User: The target is a bacterial cupin.

Target sequence: MTNEAEAAGRPLPANLSRPWAIMRADDVPEAKAYITMSWVHPTQEETFWVHEHEHEYDEVLAFTGSNPEDPHDLGAEVYLDIEGERHLITTSGSVYIPAGTKHCPLGFNRVDRPFRFLAVAVSGDGHYRPESER

Starting minibinder: GLYLKVDIDGFTLEIFLFDDDDDDLLLEVYFIFDDDDDEYVYFVSKTKVKKNKYVINQFSDDDIVRVPRKKR

Here is the predicted structure of the unmutated complex.
């Protein structure tokens, strides 16, 4: 398990840990997806993280809060644009993004408690390839 | 189909993504919190999704499941 391997290479907001590649073909040859996890830490400032892009694989995003008494509460307000429409996310949950769907910006209006963010790239070969929008 | 299981100390993610028919996929996502040897506590989302349609699933009370852990 390697915390610094094959991170997306994108600039990170100050309140994020470096993404950890917790599933990838380099570690598990049978893997058909590439999965990263980041901790998102508290901040009172609106934070921009990911630019609009699209890619050739399906993606699943997962958000899990850290409040043991109320695990569905994310402790944050995340913004995520999909097909130009802004969505606000305040609970634990998931997002399915089909291949070819433009999505992001992604960022945080506020983060009051730490939460986990996971990105699952259903790449078919377990490797991550940055977005093709250039 | 796709089956993934990732286990991080105290947290497990399981994802199932299977073809259902020409336009549909079955997506099942489990977030599993293992705080106790006798019991797993998790929430789960089970959704039929269209292959070209995004979905945002937010956690609800119906997503929490408690499962006793069996030993052999």
């Amino acid at each position: 398990m390697t915390n610094e391997a094959e991170a997306a290479g994108r600039p990170l907001p100050a309140n994020l840990s470096r993404p950890w590649a917790i599933m990838r073909a380099d570690d598990v040859p049978e893997a058909k997806a590439y999965i990263t996890m980041s901790w998102v830490h508290p901040t009172q400032e609106e934070t921009f993280w990911v630019h609009e892009h699209e890619h050739e694989y399906d993606e699943v995003l997962a958000f899990t809060g850290s409040n043991p008494e109320d695990p569905h509460d994310l402790g944050a307000e995340v913004y995520l644009d999909i097909e130009g429409e802004r969505h606000l996310i305040t609970t634990s949950g998931s997002v399915y993004i089909p291949a070819g769907t433009k999505h992001c910006p992604l960022g945080f209006n506020r983060v009051d408690r730490p939460f986990r963010f996971l990105a699952v790239a259903v790449s078919g070969d377990g490797h991550y390839r940055p977005e093709s929008e250039r | 189909g796709l089956y993934l299981k990732v286990d991080i100390d105290g947290f497990t993610l399981e994802i199932f993504l299977f073809d259902d028919d020409d336009d549909d996929l079955l997506l099942e996502v489990y977030f599993i919190f293992d705080d106790d040897d006798d019991e797993y506590v998790y929430f789960v989302s089970k959704t039929k999704v269209k292959k070209n349609k995004y979905v945002i699933n937010q956690f609800s009370d119906d997503d929490i499941v408690r499962v006793p852990r069996k030993k052999r």

All structures and changes in binding discussed here are computational predictions, unconfirmed by measurement.

What does F33H+N57K do to the binder?

Model: It is predicted to be harmless, and the starting design remains the current lead. Binder Phe33 only grazes target Thr64 and Arg116, and histidine makes no lasting contact. Lys57 keeps the backbone hydrogen bonding to target Ser94, a strand pairing that needs no particular side chain.

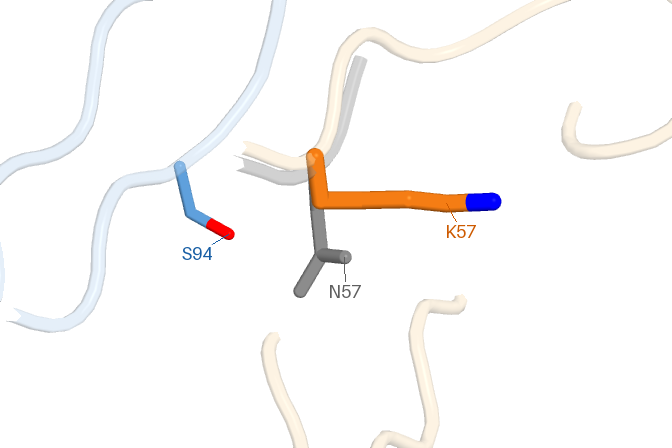
N57K beside target Ser94, with the old side chain gray, the new one orange and target residues blue. Each close-up shows one of several predicted models, with close polar atoms joined by dashes; the discussion ignores those that don't recur across predictions.

User: What about I56H?

Model: Predicted affinity is lower. Ile56, on the binder's fifth strand, rests against target Ile82, His87 and Val95, and with histidine the binder cannot be placed reliably. A polar ring probably suits this largely hydrophobic patch poorly.

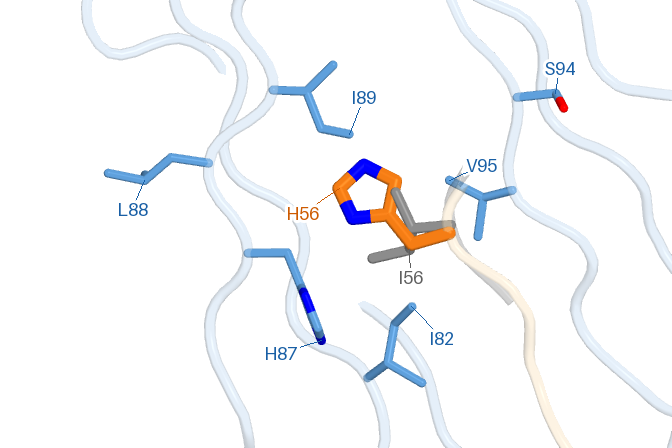
I56H among target Ile82, His87 and Val95.

User: And T47N+N57H?

Model: The score is essentially unchanged. Neither threonine nor asparagine at binder position 47 holds a contact with the target, and His57 pairs with target Ser94 through its backbone, as asparagine does.

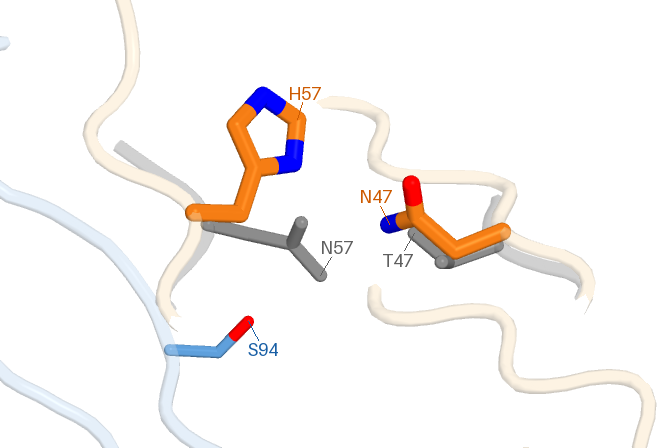
T47N+N57H, with target Ser94.

User: How does S60T fare?

Model: The calculation is indifferent to it. Ser60 sits in a binder loop with no stable target contact, and the slightly larger threonine merely brushes target His72.

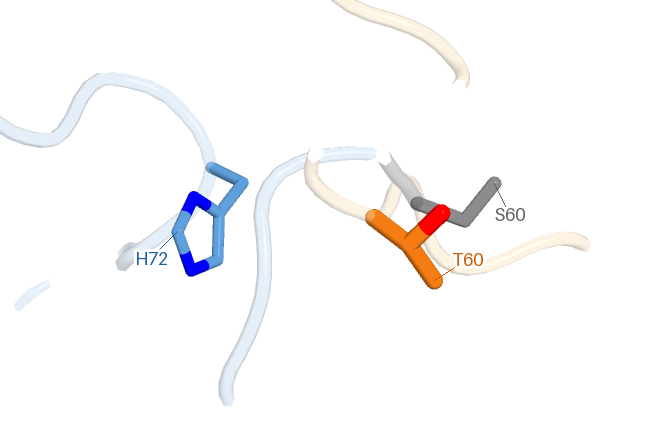
S60T near target His72.

User: What happens with L17I+N57H?

Model: Predicted affinity stays about level, so the starting design is still the current lead. On the binder's second strand, Ile17 meets target Val122 just as leucine does. His57 retains the strand pairing, and binder Gln58 adds a hydrogen bond to the backbone of target Thr91, with no evident benefit.

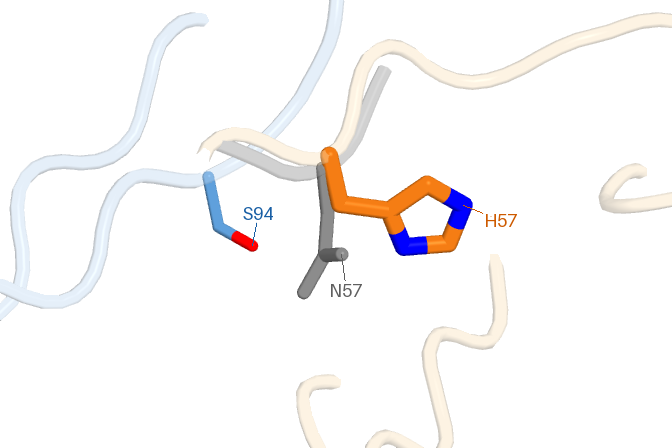
N57H beside target Ser94.

User: And N52L+V55G?

Model: This design is disfavored by the calculation, and its binding position is uncertain. Binder Asn52 only skims target Pro98, whereas Val55 pairs with the backbone of target Tyr96. Flexible glycine may loosen that strand, though the two swaps cannot be separated.

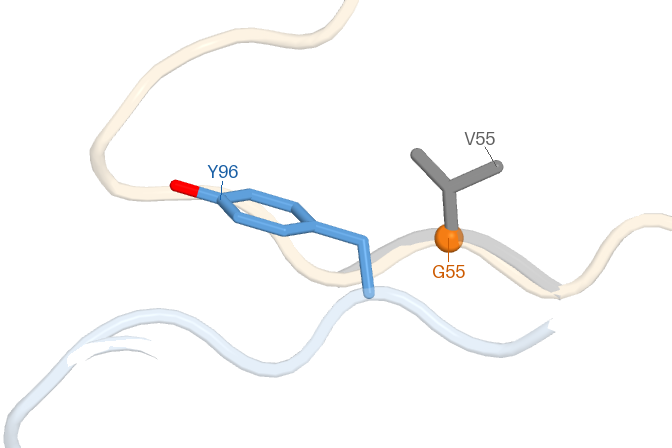
V55G beside target Tyr96.

User: What comes of F11H+Y54L+N57D?

Model: Predicted affinity is much lower, and no dependable arrangement emerges. In the current lead, Phe11 lies against target Thr64, Arg116 and Leu118, while Tyr54 contacts target Ile82 and Glu83 and hydrogen-bonds to His87. Replacing both rings could weaken two patches at once, and Asp57 may contribute too.

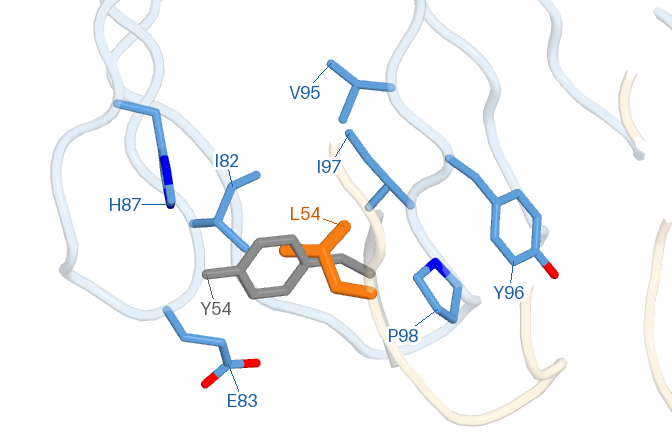
Y54L near target Ile82, Glu83 and His87.

User: What does D35V do?

Model: It is predicted to be helpful, and this design becomes the current lead. Neither residue at binder position 35 steadily touches the target, although binder Asp61 now reaches target His72. The contacts do not really explain the gain; valine may suit the third strand better than aspartate.

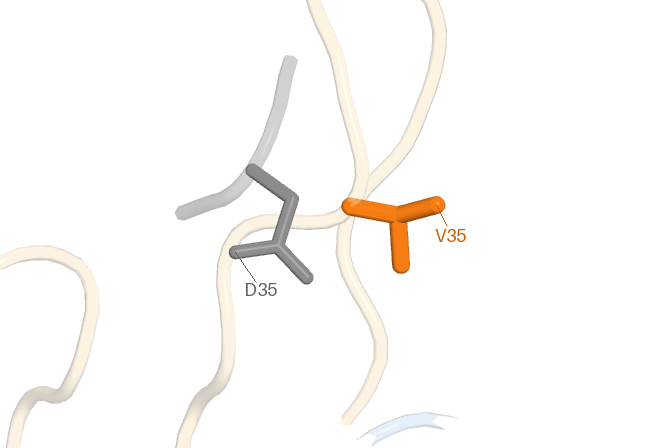
D35V, with no target residue close enough to draw.

User: How about L17I+V55F?

Model: This design is superior by the score, and both swaps carry forward. Binder residue 17 trades a faint contact with target Asp58 for one with Val122. Phe55 keeps the backbone pairing with target Tyr96, and binder Phe31 gains target Ser92. The neutral showing of L17I+N57H hints that Phe55 matters more, but it is not tested alone.

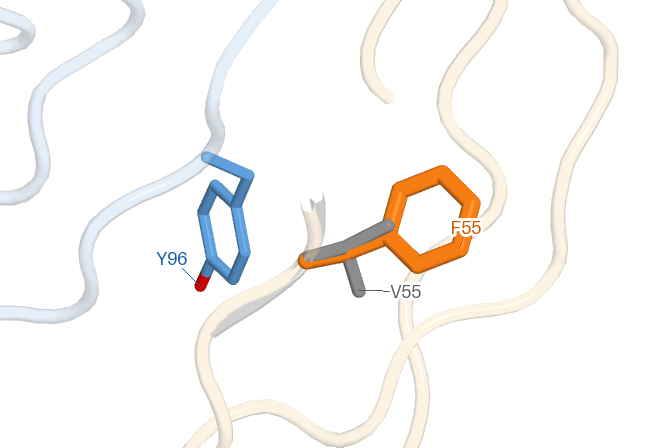
V55F beside target Tyr96.

User: And Y54M+D61P?

Model: The pair is predicted to be harmful. Binder Tyr54 touches target Ile82, Glu83 and His87 and hydrogen-bonds to Glu85 and His87; methionine keeps only Ile82. Pro61 still meets target His72 and removes a negative charge near target Asp70. Any relief there seems outweighed, perhaps by losing the tyrosine's contacts.

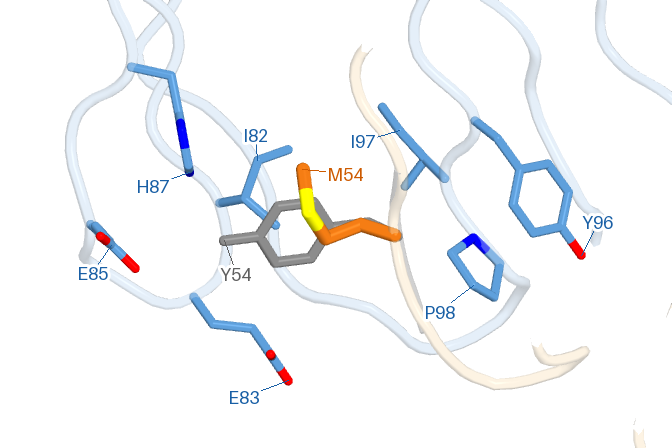
Y54M near target Ile82, Glu83, Glu85 and His87.

User: What about F11R+F59E?

Model: The calculation strongly disfavors it and cannot settle on a bound position. Binder Phe11 rests on target Thr64 and Arg116, so arginine there could face repulsion. Phe59 covers target Gly93 while its backbone bonds to Thr91 and Ser92, and glutamate lacks its flat, nonpolar face. Either swap could be responsible.

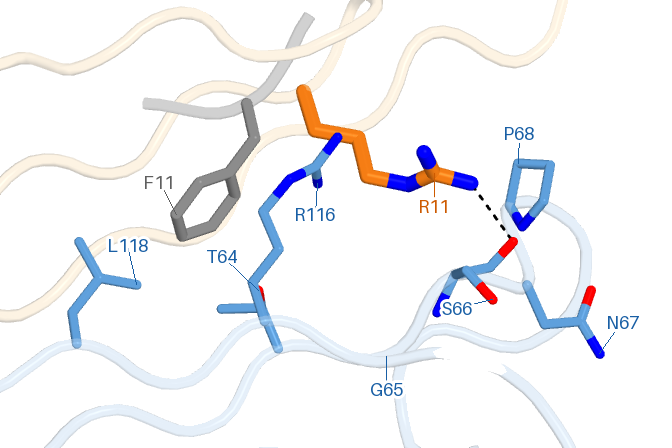
F11R near target Thr64, Arg116 and Leu118.

User: How does L13Y+Y54F come out?

Model: It is far inferior by the score. Binder Leu13 lightly touches target Ala62 and Leu118, whereas tyrosine presses on Leu118 and hydrogen-bonds to Arg116. Its bulk may displace its neighbors, since binder Phe11 loses target Thr64 and Ile15 loses target Val60. Meanwhile, Phe54 keeps the ring contacts but, lacking a hydroxyl, gives up the hydrogen bonds to target Glu85 and His87.

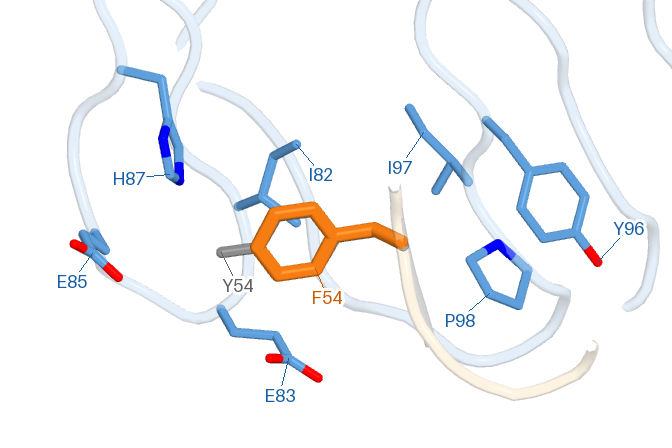
Y54F near target Ile82, Glu83, Glu85 and His87.

User: And I15M?

Model: Predicted affinity is lower. On the binder's second strand, methionine keeps isoleucine's contact with target Val60 and adds Val120, but binder Leu27 loses target Tyr96. A compact, branched side chain may hold these surfaces together better than a long, flexible one.

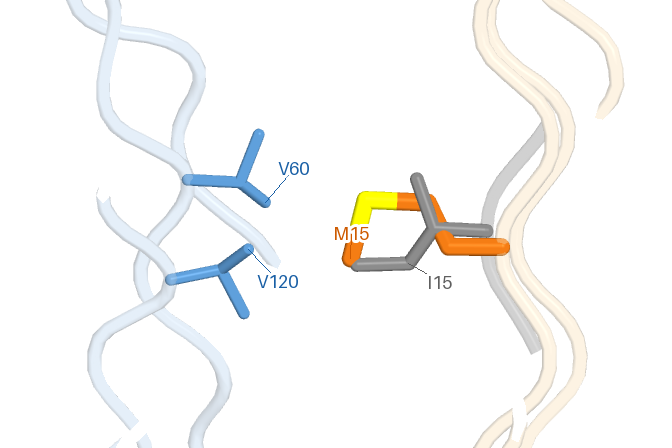
I15M beside target Val60 and Val120.

User: What does V29I+F31L do?

Model: It is disfavored by the calculation. Both sit on the binder's third strand, where Ile29 adds only a glancing contact with target Val60 to the one with Ser94. Phe31 spans target Ala62, Thr64, Ser92 and Gly93, but leucine reaches only Thr64. These small residues probably need a broad ring to cover them, though that swap is not isolated.

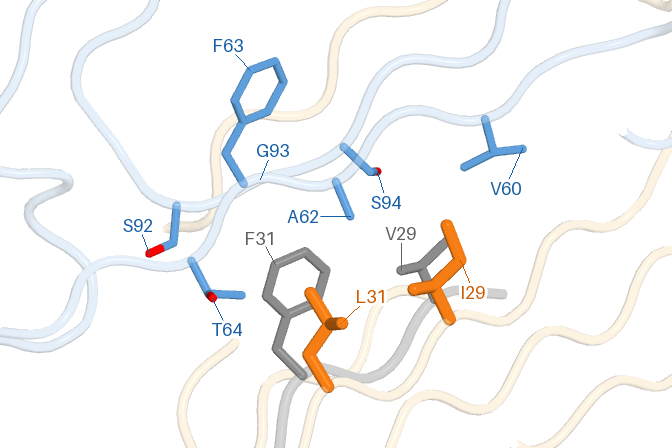
V29I+F31L near target Val60, Ala62, Thr64, Ser92, Gly93 and Ser94.

User: What about F33N+Q58Y?

Model: The pair is predicted to be very harmful. Binder residue 33 exchanges its contact with target Pro71 for a hydrogen bond to Arg116. Tyr58 still touches target Ile89 but loses glutamine's hydrogen bonds to Thr91 and the backbone of Leu88 and Thr90. The new bond apparently cannot offset these losses.

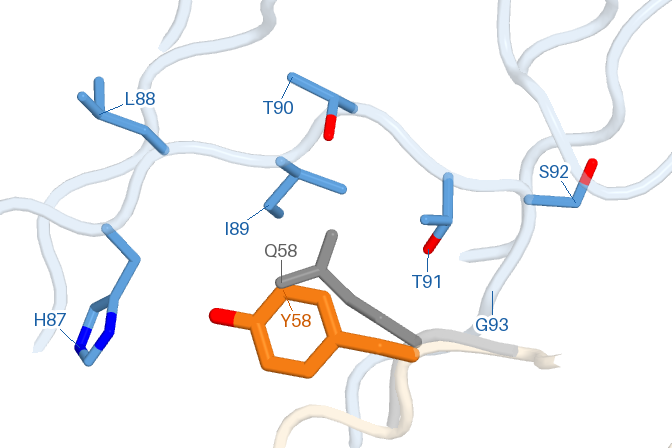
Q58Y near target Leu88, Ile89, Thr90 and Thr91.

User: And L2F+F33Y?

Model: Predicted affinity is higher, making this the current lead. On the binder's first strand, Phe2 keeps target Val122 and adds Ala33. Tyr33 stays against target Pro71 and hydrogen-bonds to the backbone of Gly65. Binder Leu4 also shifts from target Ala33 to Ile35 and Val120. Each swap extends an existing contact, so either or both may help.

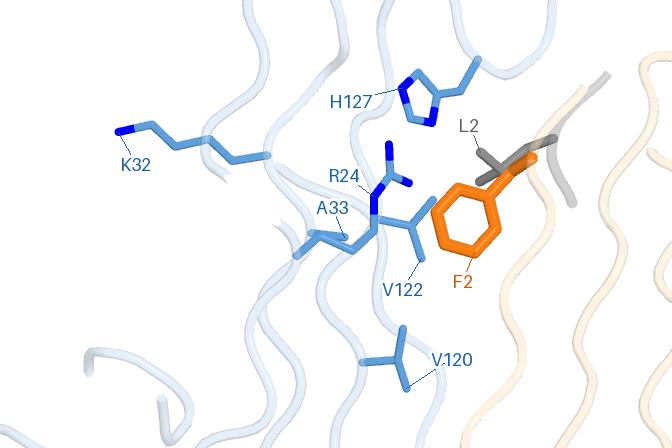
L2F near target Ala33 and Val122.

User: How does I56F+Q58T+R66N fare?

Model: It is heavily disfavored by the calculation, with no trustworthy placement of the binder. Phenylalanine may crowd the space Ile56 fills among target Ile82, His87 and Val95. Threonine may be too short for Gln58's hydrogen bonds to target Thr90 and Thr91. Binder Arg66 only brushes target Glu69, so it seems a less likely cause.

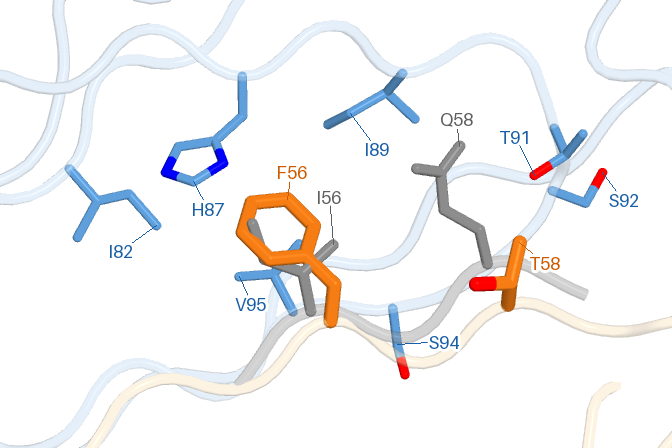
I56F+Q58T near target Ile82, His87, Thr91 and Val95.

User: What happens with D20L+F43L+I64M?

Model: This design is favored by the calculation and takes over as the current lead. Binder position 20 has no lasting target contact either way, and Leu43 keeps phenylalanine's contacts with target Pro71 and His72. Met64 settles against Pro71, where isoleucine only grazes His72. Binder Val29 and Asn57 also gain contacts with target Ser94. Better coverage of the Pro71 loop is plausible, but no single swap can be credited.

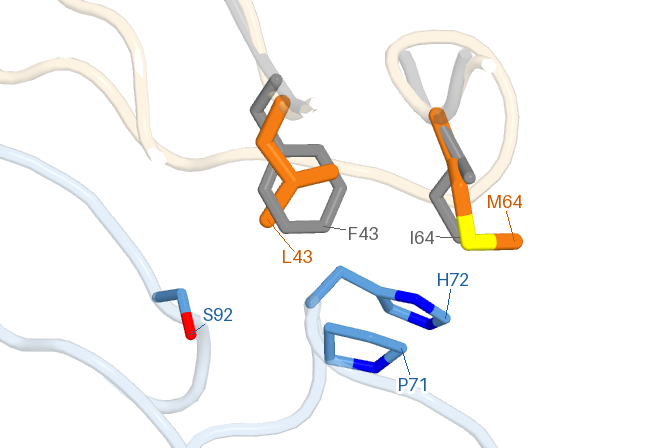
F43L+I64M near target Pro71 and His72.

User: And I8Q+I17E?

Model: Predicted affinity is far lower. Binder Gln8 still touches target Met37, though with a polar side chain. Glu17 loses isoleucine's contacts with target Val122 and Tyr128 and lies near the like-charged target Asp58. Binder Phe2 and Leu25 also lose Tyr128, suggesting that this hydrophobic cluster comes apart.

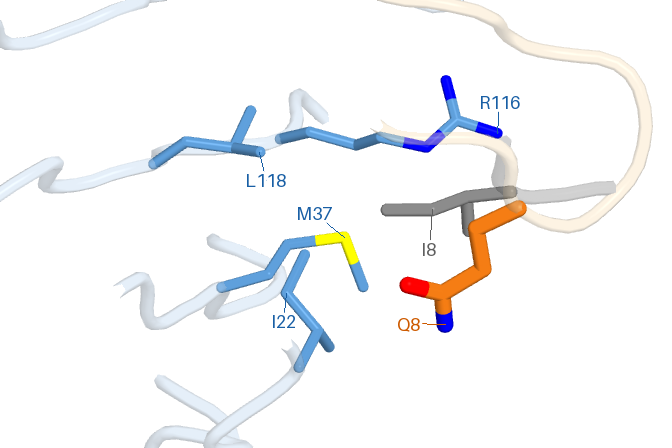
I8Q near target Ile22 and Met37.

User: Which design is best overall?

Model: The one carrying L2F+L17I+D20L+F33Y+D35V+F43L+V55F+I64M. It is far superior to the start by the score, and its interface is predicted with confidence.

Final sequence: GFYLKVDIDGFTLEIFIFDLDDDDLLLEVYFIYDVDDDEYVYLVSKTKVKKNKYFINQFSDDDMVRVPRKKR

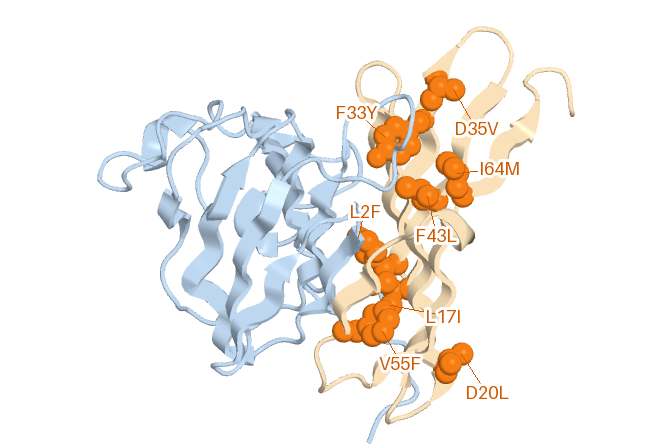
The final complex, with the target pale blue, the binder pale orange and side chains that differ from the start as orange spheres.

User: What does this target want from a binder?

Model: The predictions favor a strand that pairs with target Ser92, Ser94 and Tyr96 through the backbone of binder residues 59, 57 and 55. Position 57 accepts asparagine, lysine or histidine, and the best design has phenylalanine at 55 and 59. Alongside, they favor isoleucine at 56 against target Ile82, His87 and Val95, and tyrosine at 54 to hydrogen-bond to His87. Designs replacing Gln58 fare badly, although its contacts vary.

Elsewhere, the predictions favor hydrophobic coverage: binder Phe11 and Phe31 around target Thr64, Ile8 on target Met37, Ile15 on target Val60, and Phe2 and Ile17 on target Val122 and Tyr128. Binder Tyr33, Leu43 and Met64 surround target Pro71, with the tyrosine also bonding to the backbone of Gly65.

They argue against polar or charged residues at binder positions 8, 11, 17, 56 and 59, especially an acid near target Asp58 or a base near target Arg116. Glycine in the pairing strand, a smaller residue at 31, extra bulk at 13 and methionine at 15 also look unfavorable. Most of these preferences are inferred from combined swaps; those at 15 and 56 have the most direct support.